The surface this binder covers is made entirely of loops on a RidA family protein from bacteria: a proline-led stretch near the start of the chain, a short turn further along, and a mostly hydrophobic stretch near the end. The binder is a nanobody, and residues are numbered sequentially along each chain.

Target sequence: MAIEKQVVRYGPMEQFIPEGVRSGDLLTLSGQVSLDASGAVVGEDDIAAQVVQAYKNVKEVLSHFDATMDNIVDEMWLVTDISNVMASMGTVWPLRAEAYGVANPDVSQTLVQVGGLAMPGLMIEVKCIARV

Starting binder sequence: QVQLQESGGGLVQAGGSLRLSCAASGSTLRVLANGWYRQAPGKQRELLASIFSDGILKYADSVKDRFTISRDNAKNTVYLQINSLKPEDTAVYYCNSIDIDDYGYLYIYWGQGTQVTVSS

Predicted structure:
């Protein structure tokens, strides 16, 4: 029996992947990075700007499913330089909280360093799973 | 750095045809996919057709019976044949290229667009 999927496809990578896929109550988002609608990197060498843009893109995907940040139950931070991220936590953690609209979001979290992200200049990718 | 230049737009009567071209120049990375898009005034940019490096073609349902994407690798040029044109096809048409370098990094390039105007 095939699983029914509601697929939302747009943005700079739409030729390759959807931005979000819903199956029943489960909504998975493709990892969101600091790209604007044209596919240009926003905030080169600026982790704070990239966190802000990545969550802006997360919110955009959620909006196509009539969902909000409150629907997210799990997130993963895939980063290119974990030492830089840890040194910047005093700045980026409050920006993350601001994106969720609460001081301490009830969202499970993984932070991991990776060998690289898909485009030069990207410092963080935010992968989210939501329940709708 | 890759530069993309569209050509072949213009004014055409309803029912007519045009062939749009997208010529790539500059440093050549490996092309993973090319796409043709359009944007009418006040509307979102719309993906019309894709050609992938493995030869797979994809089309938006709205145009799949009227538009054909192709690529001439010798000329580094991607084409969009647009047939049976309707006034609703009036838009600026854009091409893009999604390329990859030897390190695995992706690059996205856009052309400047070419105007297609279909008169009734």
């Amino acid at each position: 029996m095939a699983i029914e999927k509601q697929v939302v496809r747009y943005g700079p990578m739409e030729q390759f992947i959807p931005e979000g896929v819903r199956s029943g109550d489960l909504l998975t988002l493709s990892g969101q990075v600091s790209l604007d609608a044209s596919g240009a990197v926003v905030g080169e060498d600026d982790i704070a700007a990239q966190v802000v843009q990545a969550y802006k893109n997360v919110k955009e995907v959620l909006s196509h499913f009539d969902a909000t940040m409150d629907n997210i139950v799990d997130e993963m931070w895939l980063v290119t330089d974990i030492s830089n991220v840890m040194a910047s936590m005093g700045t980026v953690w409050p920006l993350r909280a601001e994106a969720y609209g609460v001081a301490n979001p009830d969202v499970s979290q993984t932070l991991v360093q990776v060998g690289g992200l898909a485009m030069p200049g990207l410092m963080i990718e935010v992968k989210c799973i939501a329940r709708v | 750095q890759v530069q993309l230049q569209e050509s072949g737009g213009g004014l055409v009567q309803a029912g007519g045809s045009l062939r749009l071209s997208c010529a790539a120049s500059g440093s050549t990375l490996r092309v993973l996919a090319n796409g043709w898009y359009r944007q009418a005034p006040g509307k979102q940019r719309e993906l019309l057709a894709s050609i992938f490096s493995d030869g797979i073609l994809k089309y938006a349902d709205s145009v799949k019976d009227r538009f054909t994407i192709s690529r001439d690798n010798a000329k580094n040029t991607v084409y969009l044949q647009i047939n049976s044109l309707k006034p609703e096809d009036t838009a600026v048409y854009y091409c893009n290229s999604i390329d990859i370098d030897d390190y695995g990094y992706l690059y996205i390039y856009w052309g400047q667009g070419t105007q297609v105007t279909v008169s009734s």

The structures and binding effects described here are all computed; none has been measured.

On the target, the first stretch runs from P12 through M13, E14 and Q15 to F16, the turn is S38 and G39, and the last stretch is L117 to P120. In the starting model, the binder's L32, A33, F52 and I98 pack on target F16. Target Q15 receives hydrogen bonds from the backbone of N34 and the side chains of Y37, S50 and N96. Binder Y105, L106, Y107 and I108 cover M13, the 118–120 stretch and P12, while the W110 side chain hydrogen-bonds to the backbone of S38. This starting design is the first incumbent.

### Candidate 1: Y105→T

The edit replaces a CDR3 tyrosine with threonine. Y105→T is predicted to be a large loss for binding. In the incumbent, Y105 packs on target M119 and P120; with T105 the model is too uncertain to read a replacement contact. Threonine is smaller and has no aromatic ring, which probably leaves this hydrophobic patch poorly covered. The starting design remains the incumbent.

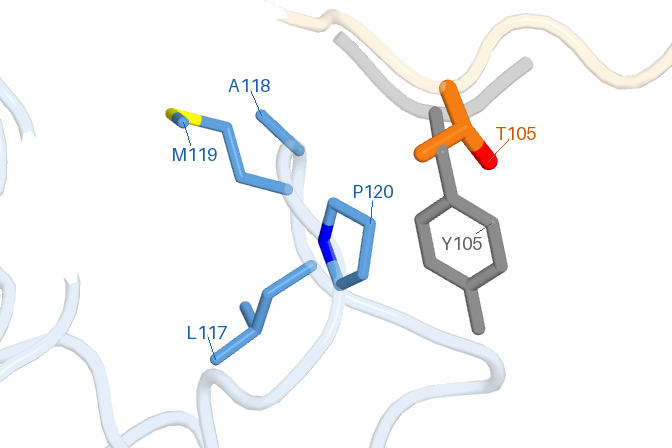
Close-up of Y105→T, with the old side chain gray, the new one orange, and target residues L117, A118, M119 and P120 blue. Each close-up shows one of several predicted models, with close polar atoms joined by dashes; the description keeps to bonds found in a majority of the models.

### Candidate 2: A33→Y

The edit replaces a CDR1 alanine with tyrosine. Where A33→Y is made, this binder's predicted affinity slips by a wide margin. A33 is a small residue packed on target F16, and the model gives no trustworthy placement for Y33. The likely problem is size: tyrosine needs far more room than alanine occupies. The incumbent is unchanged.

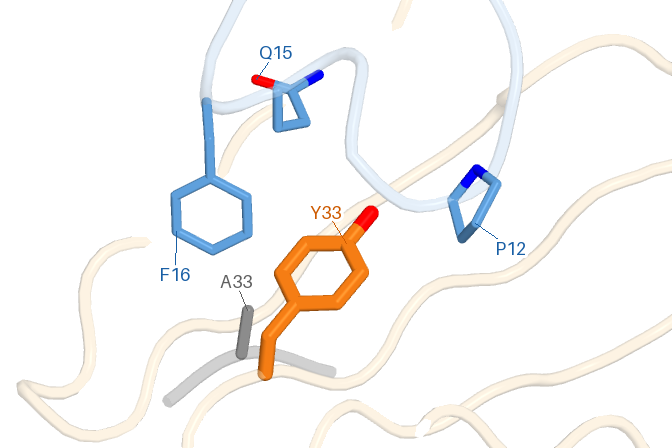
Close-up of A33→Y, with target residues P12, Q15 and F16.

### Candidate 3: Y103→D

The edit replaces a CDR3 tyrosine with aspartate. Provided Y103→D is present, the binder's hold on the target is predicted to tighten, a plain improvement. Neither side chain keeps a lasting contact with the target. The one recorded change is elsewhere, where N96 loses its hydrogen bond to target Q15, and a lost bond cannot account for a gain. The contacts leave this result unexplained. Y103→D is carried forward in the new incumbent.

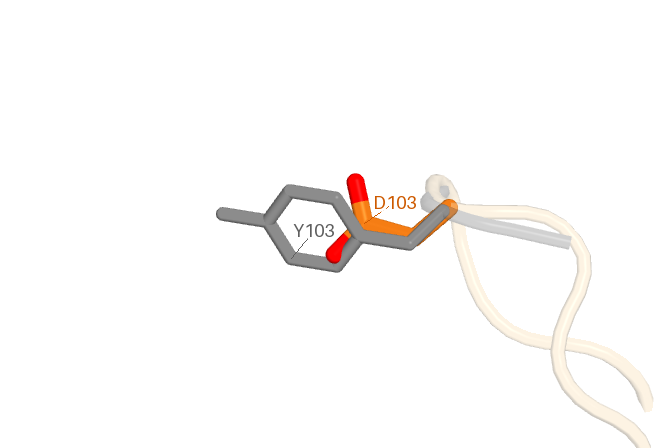
Close-up of Y103→D, where no target residue is close enough to be drawn.

### Candidate 4: Y105→I

The edit returns to CDR3 position 105, now replacing tyrosine with isoleucine. Y105→I is predicted to be a large loss for binding. I105 still packs on target M119 and P120, just as Y105 does, so the contact list alone does not explain the drop. What isoleucine lacks is the aromatic ring, a plausible reason that also fits the threonine result. The incumbent stays with Y105.

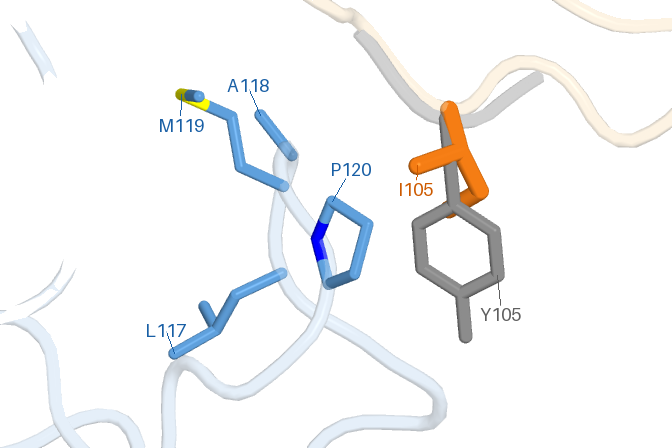
Close-up of Y105→I, with target residues L117, A118, M119 and P120.

### Candidate 5: F52→S

The edit replaces a CDR2 phenylalanine with serine. Where F52→S is made, this binder's predicted affinity slips, a plain loss. F52 packs on target Q15 and F16; S52 holds on to neither. The hydrogen bonds to Q15 from the N34 backbone and the Y37 side chain also disappear, as does L106's packing on M13. I98 gains packing on M13 and W110 on P12, apparently without making up the difference. Serine is probably too small and polar to replace the ring beside F16. The incumbent is kept.

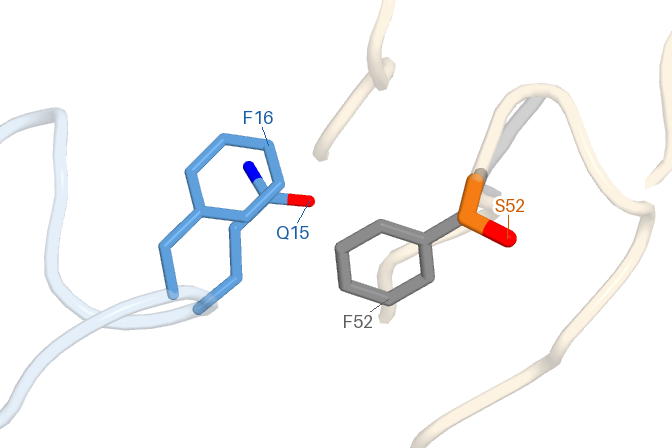
Close-up of F52→S, with target residues Q15 and F16.

### Candidate 6: Y105→V

The edit tries valine in place of the CDR3 tyrosine at 105. Provided Y105→V is present, the binder's hold on the target is predicted to loosen greatly. Y105's packing on target M119 and P120 has no dependable counterpart in the model with V105. Threonine, isoleucine and valine differ in polarity and size, but all lack an aromatic ring, which remains the simplest inference for the shared result. The incumbent does not change.

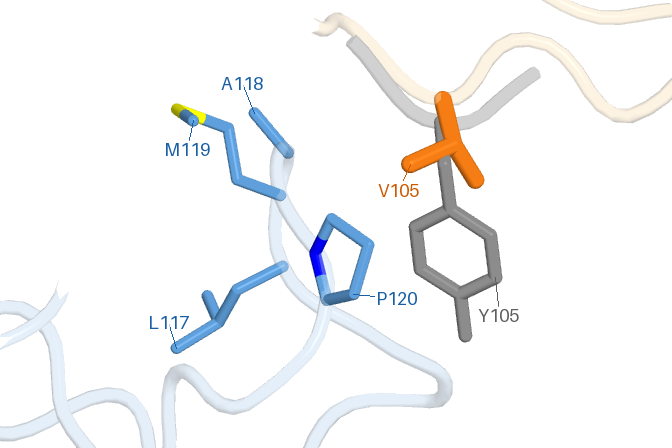
Close-up of Y105→V, with target residues L117, A118, M119 and P120.

### Candidate 7: L32→D

The edit replaces a CDR1 leucine with aspartate. L32→D is predicted to be a large loss for binding. In the incumbent, L32 makes only slight contact with target F16. D32 packs on that residue more fully, yet the N34 backbone loses its hydrogen bond to Q15. More contact is not better contact here: a negatively charged side chain is probably a poor partner for the hydrophobic ring of F16. The incumbent keeps L32.

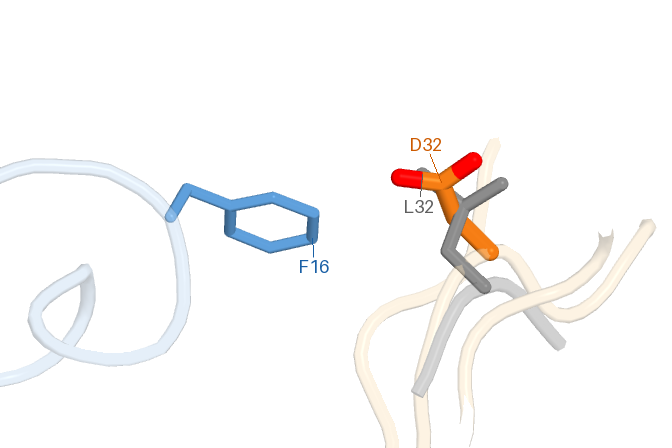
Close-up of L32→D, with target residue F16.

### Candidate 8: Y107→I

The edit replaces a CDR3 tyrosine with isoleucine. Where Y107→I is made, this binder's predicted affinity slips by a wide margin. Y107 packs on target P120, and I107 finds no lasting contact. Nearby, I108 stops packing on M119. L32 gains packing on F16 and N96 regains a hydrogen bond to Q15, but neither appears to compensate. The missing aromatic ring against P120 is the likely cause. The incumbent keeps Y107.

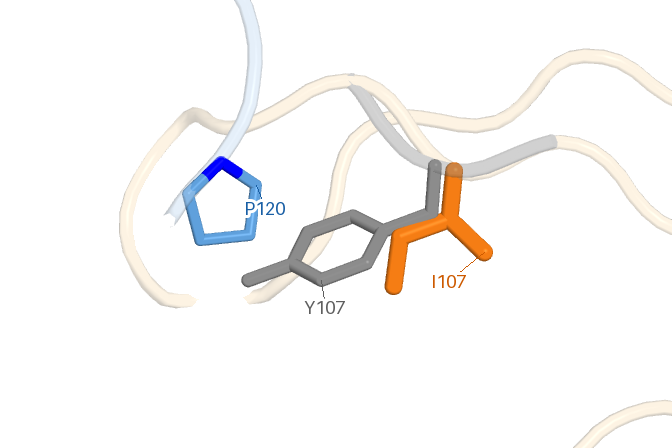
Close-up of Y107→I, with target residue P120.

### Candidate 9: N96→K

The edit replaces a CDR3 asparagine with lysine. Provided N96→K is present, the binder's hold on the target is predicted to tighten, a plain improvement. N96 has only a marginal contact with target Q15 in the incumbent. The K96 side chain hydrogen-bonds to the backbone of P12 and to Q15. Y37 shifts as well, giving up its hydrogen bond to Q15 while bonding to and packing on E14. Lysine's longer side chain probably helps it reach P12. N96→K joins Y103→D in the new incumbent.

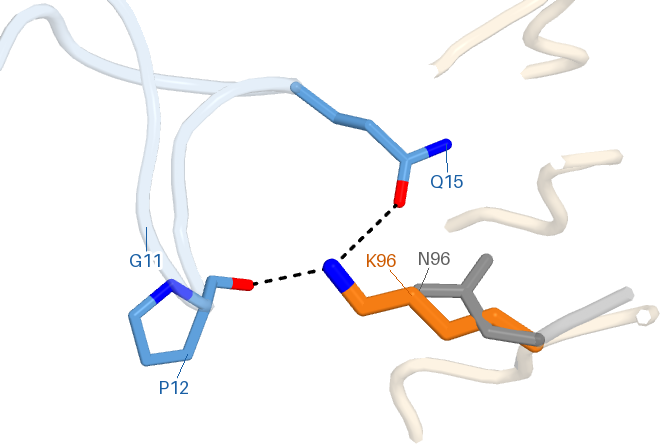
Close-up of N96→K, with target residues G11, P12 and Q15.

### Candidate 10: L57→T

The edit replaces a CDR2 leucine with threonine. L57→T is predicted to be binding-neutral. Neither L57 nor T57 has a lasting contact with the target, and no other contact is recorded as changing. A side chain away from the interface can plausibly change from hydrophobic to polar at little cost to binding. The edit is not carried forward.

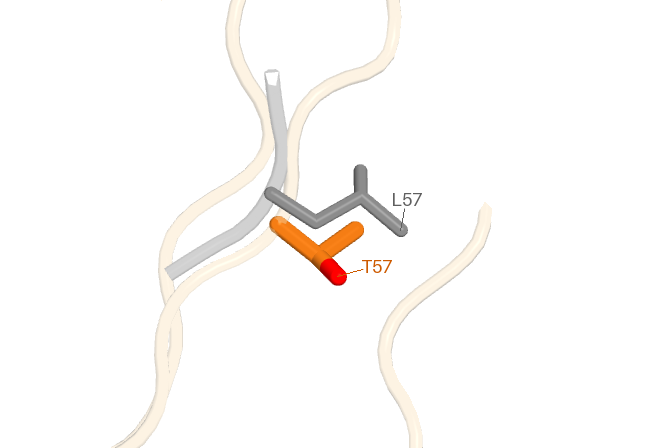
Close-up of L57→T, where no target residue is close enough to be drawn.

### Candidate 11: I56→T

The edit replaces a CDR2 isoleucine with threonine. Where I56→T is made, this binder's predicted affinity climbs, a plain improvement. As at neighboring position 57, neither the old nor the new side chain settles against the target, and no contact changes elsewhere. Nothing in the interface explains why this edit helps. I56→T is carried forward, alongside Y103→D and N96→K, in the new incumbent.

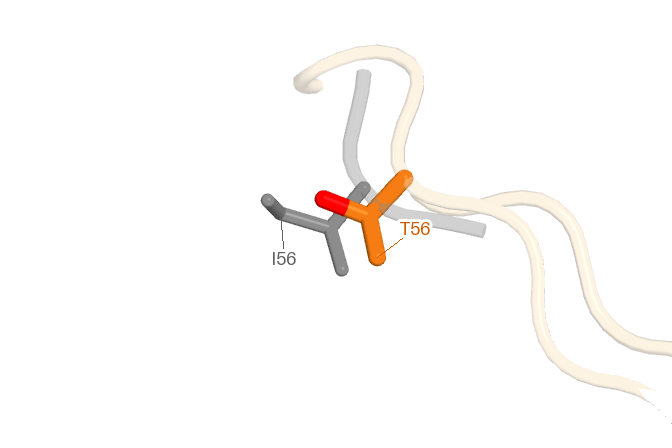
Close-up of I56→T, where no target residue is close enough to be drawn.

### Candidate 12: G35→L

The edit replaces a CDR1 glycine with leucine. Provided G35→L is present, the binder's hold on the target is predicted to loosen greatly. G35 only grazes target Q15, whereas L35 packs on it. That added contact comes with the loss of the N34 backbone's hydrogen bond to the same residue. Leucine is probably too bulky for a spot that glycine fills with almost nothing. The incumbent keeps G35.

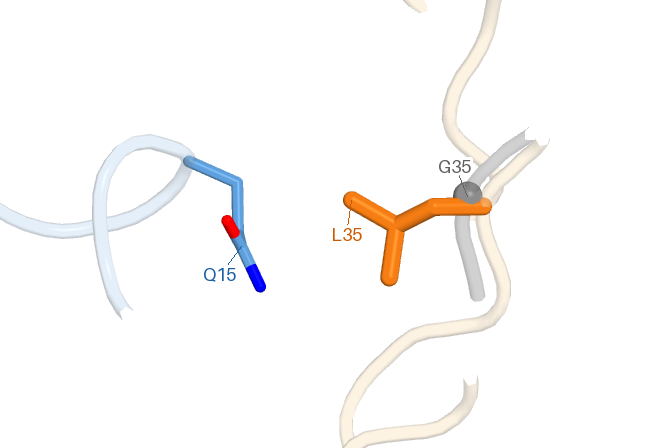
Close-up of G35→L, with target residue Q15.

### Candidate 13: L106→P

The edit replaces a CDR3 leucine with proline. L106→P is predicted to be a large loss for binding. L106 packs on target M13 and shares a backbone-to-backbone hydrogen bond with A118. P106 packs on A118 but has neither of those interactions. I108 also loses its packing on M119, and W110 loses both its packing on S38 and its hydrogen bond to that residue's backbone. Proline's rigid ring restricts the backbone, a likely reason for the disruption. The incumbent is unchanged.

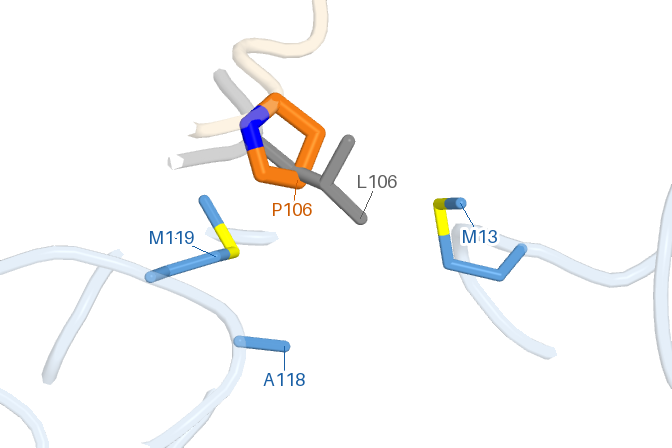
Close-up of L106→P, with target residues M13, A118 and M119.

### Candidate 14: L106→R

The edit places arginine at the same CDR3 position, 106. Where L106→R is made, this binder's predicted affinity slips, a plain loss. R106 keeps the backbone-to-backbone hydrogen bond with target A118 but loses the leucine's packing on M13. A charged side chain is probably a weaker match than leucine for hydrophobic M13. The incumbent keeps L106.

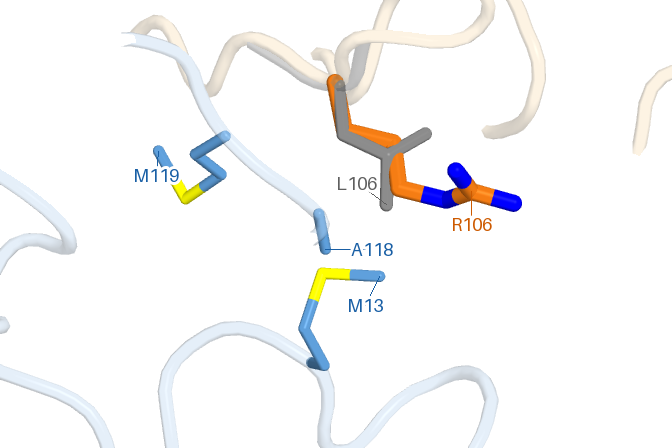
Close-up of L106→R, with target residues M13, A118 and M119.

### Candidate 15: I98→K

The edit replaces a CDR3 isoleucine with lysine. Provided I98→K is present, the binder's hold on the target is predicted to loosen greatly. I98 packs on target F16; the model with K98 is not firm enough to assign new contacts. Putting a positive charge where a hydrophobic side chain meets F16 is the probable fault. The incumbent keeps I98.

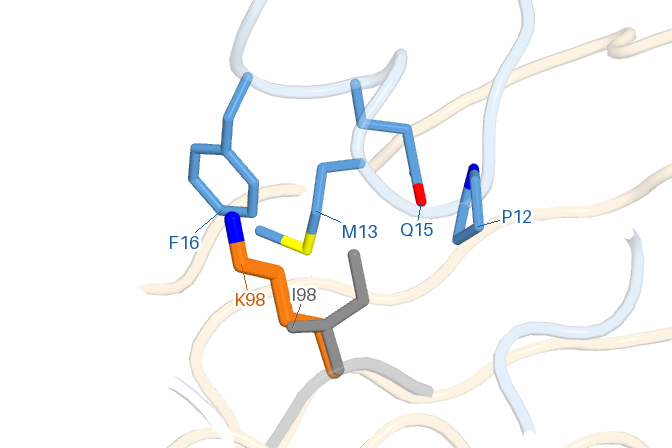
Close-up of I98→K, laid onto the earlier design's pose, with target residues P12, M13, Q15 and F16.

### Candidate 16: Y107→F

The edit replaces the CDR3 tyrosine at 107 with phenylalanine. Y107→F is predicted to be binding-neutral. F107 packs on target P120 as Y107 does. The two side chains differ only by a hydroxyl group, which therefore seems to matter little here, while the ring they share is what isoleucine lacked. The incumbent retains Y107.

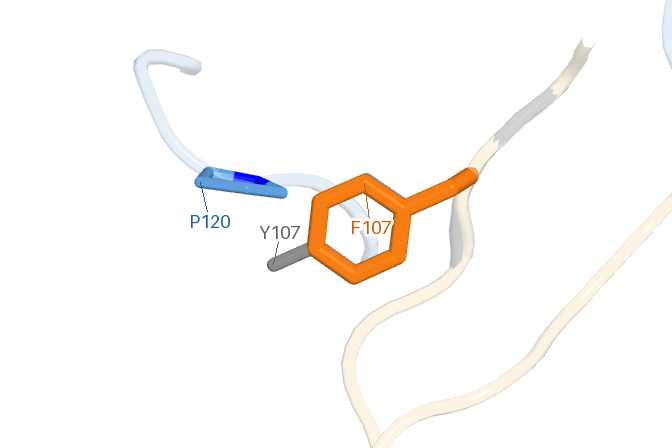
Close-up of Y107→F, with target residue P120.

### Candidate 17: I98→V

The edit replaces the CDR3 isoleucine at 98 with valine. Where I98→V is made, this binder's predicted affinity is preserved. V98 still packs on target F16, and L32 gains packing there too. Valine is slightly smaller but equally hydrophobic, which probably explains why it is tolerated where lysine is not. The incumbent retains I98.

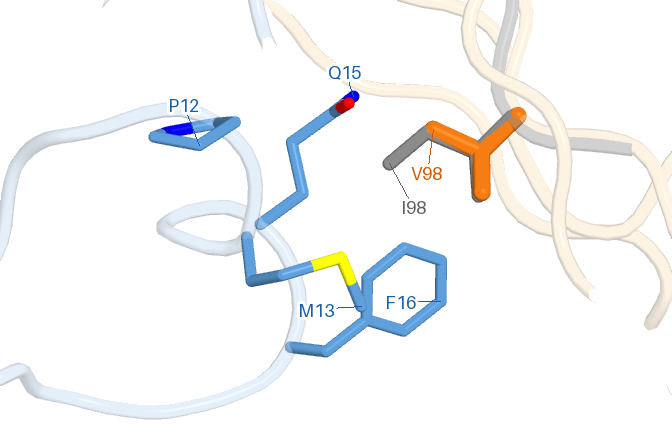
Close-up of I98→V, with target residues P12, M13, Q15 and F16.

### The overall best

The last incumbent is the overall best. It carries Y103→D, N96→K and I56→T, and its predicted binding is far better than that of the starting design.

Final binder sequence: QVQLQESGGGLVQAGGSLRLSCAASGSTLRVLANGWYRQAPGKQRELLASIFSDGTLKYADSVKDRFTISRDNAKNTVYLQINSLKPEDTAVYYCKSIDIDDDGYLYIYWGQGTQVTVSS

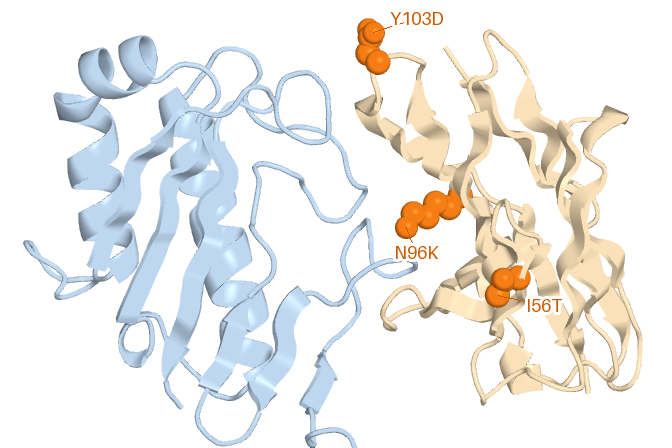
The whole final complex, with the target pale blue, the binder pale orange, and the side chains that differ from the start shown as orange spheres.

### What this target wants from a binder

The predictions favor a hydrophobic grip on target F16. Position 98 suits isoleucine or valine but not lysine, and F52 is much preferred to serine. Around the same residue, aspartate is a poor substitute for L32, and A33 should not become tyrosine. G35 likewise does not tolerate leucine beside Q15.

Against the target's 118–120 stretch, aromatic side chains are favored. At 107, tyrosine and phenylalanine serve equally well and isoleucine fails. At 105, tyrosine outperforms threonine, isoleucine and valine; phenylalanine is untested there. L106 combines packing on M13 with a backbone hydrogen bond to A118. Arginine keeps only the bond and proline keeps neither, with the larger predicted loss.

Polar contacts matter at the edge of the site, where lysine at 96 is favored for its hydrogen bond to the backbone of P12. S50, bonded to Q15, and W110, bonded to the backbone of S38, look worth keeping, though neither was varied.

Aspartate at 103 and threonine at 56 are also favored, but without direct contacts to explain them, they are better treated as observations than as rules. The things to avoid are charge against F16 or M13, added bulk at 33 or 35, and the loss of an aromatic ring at 105 or 107. A new contact is not enough by itself: D32 and L35 both gain packing, and both are predicted to bind far less well.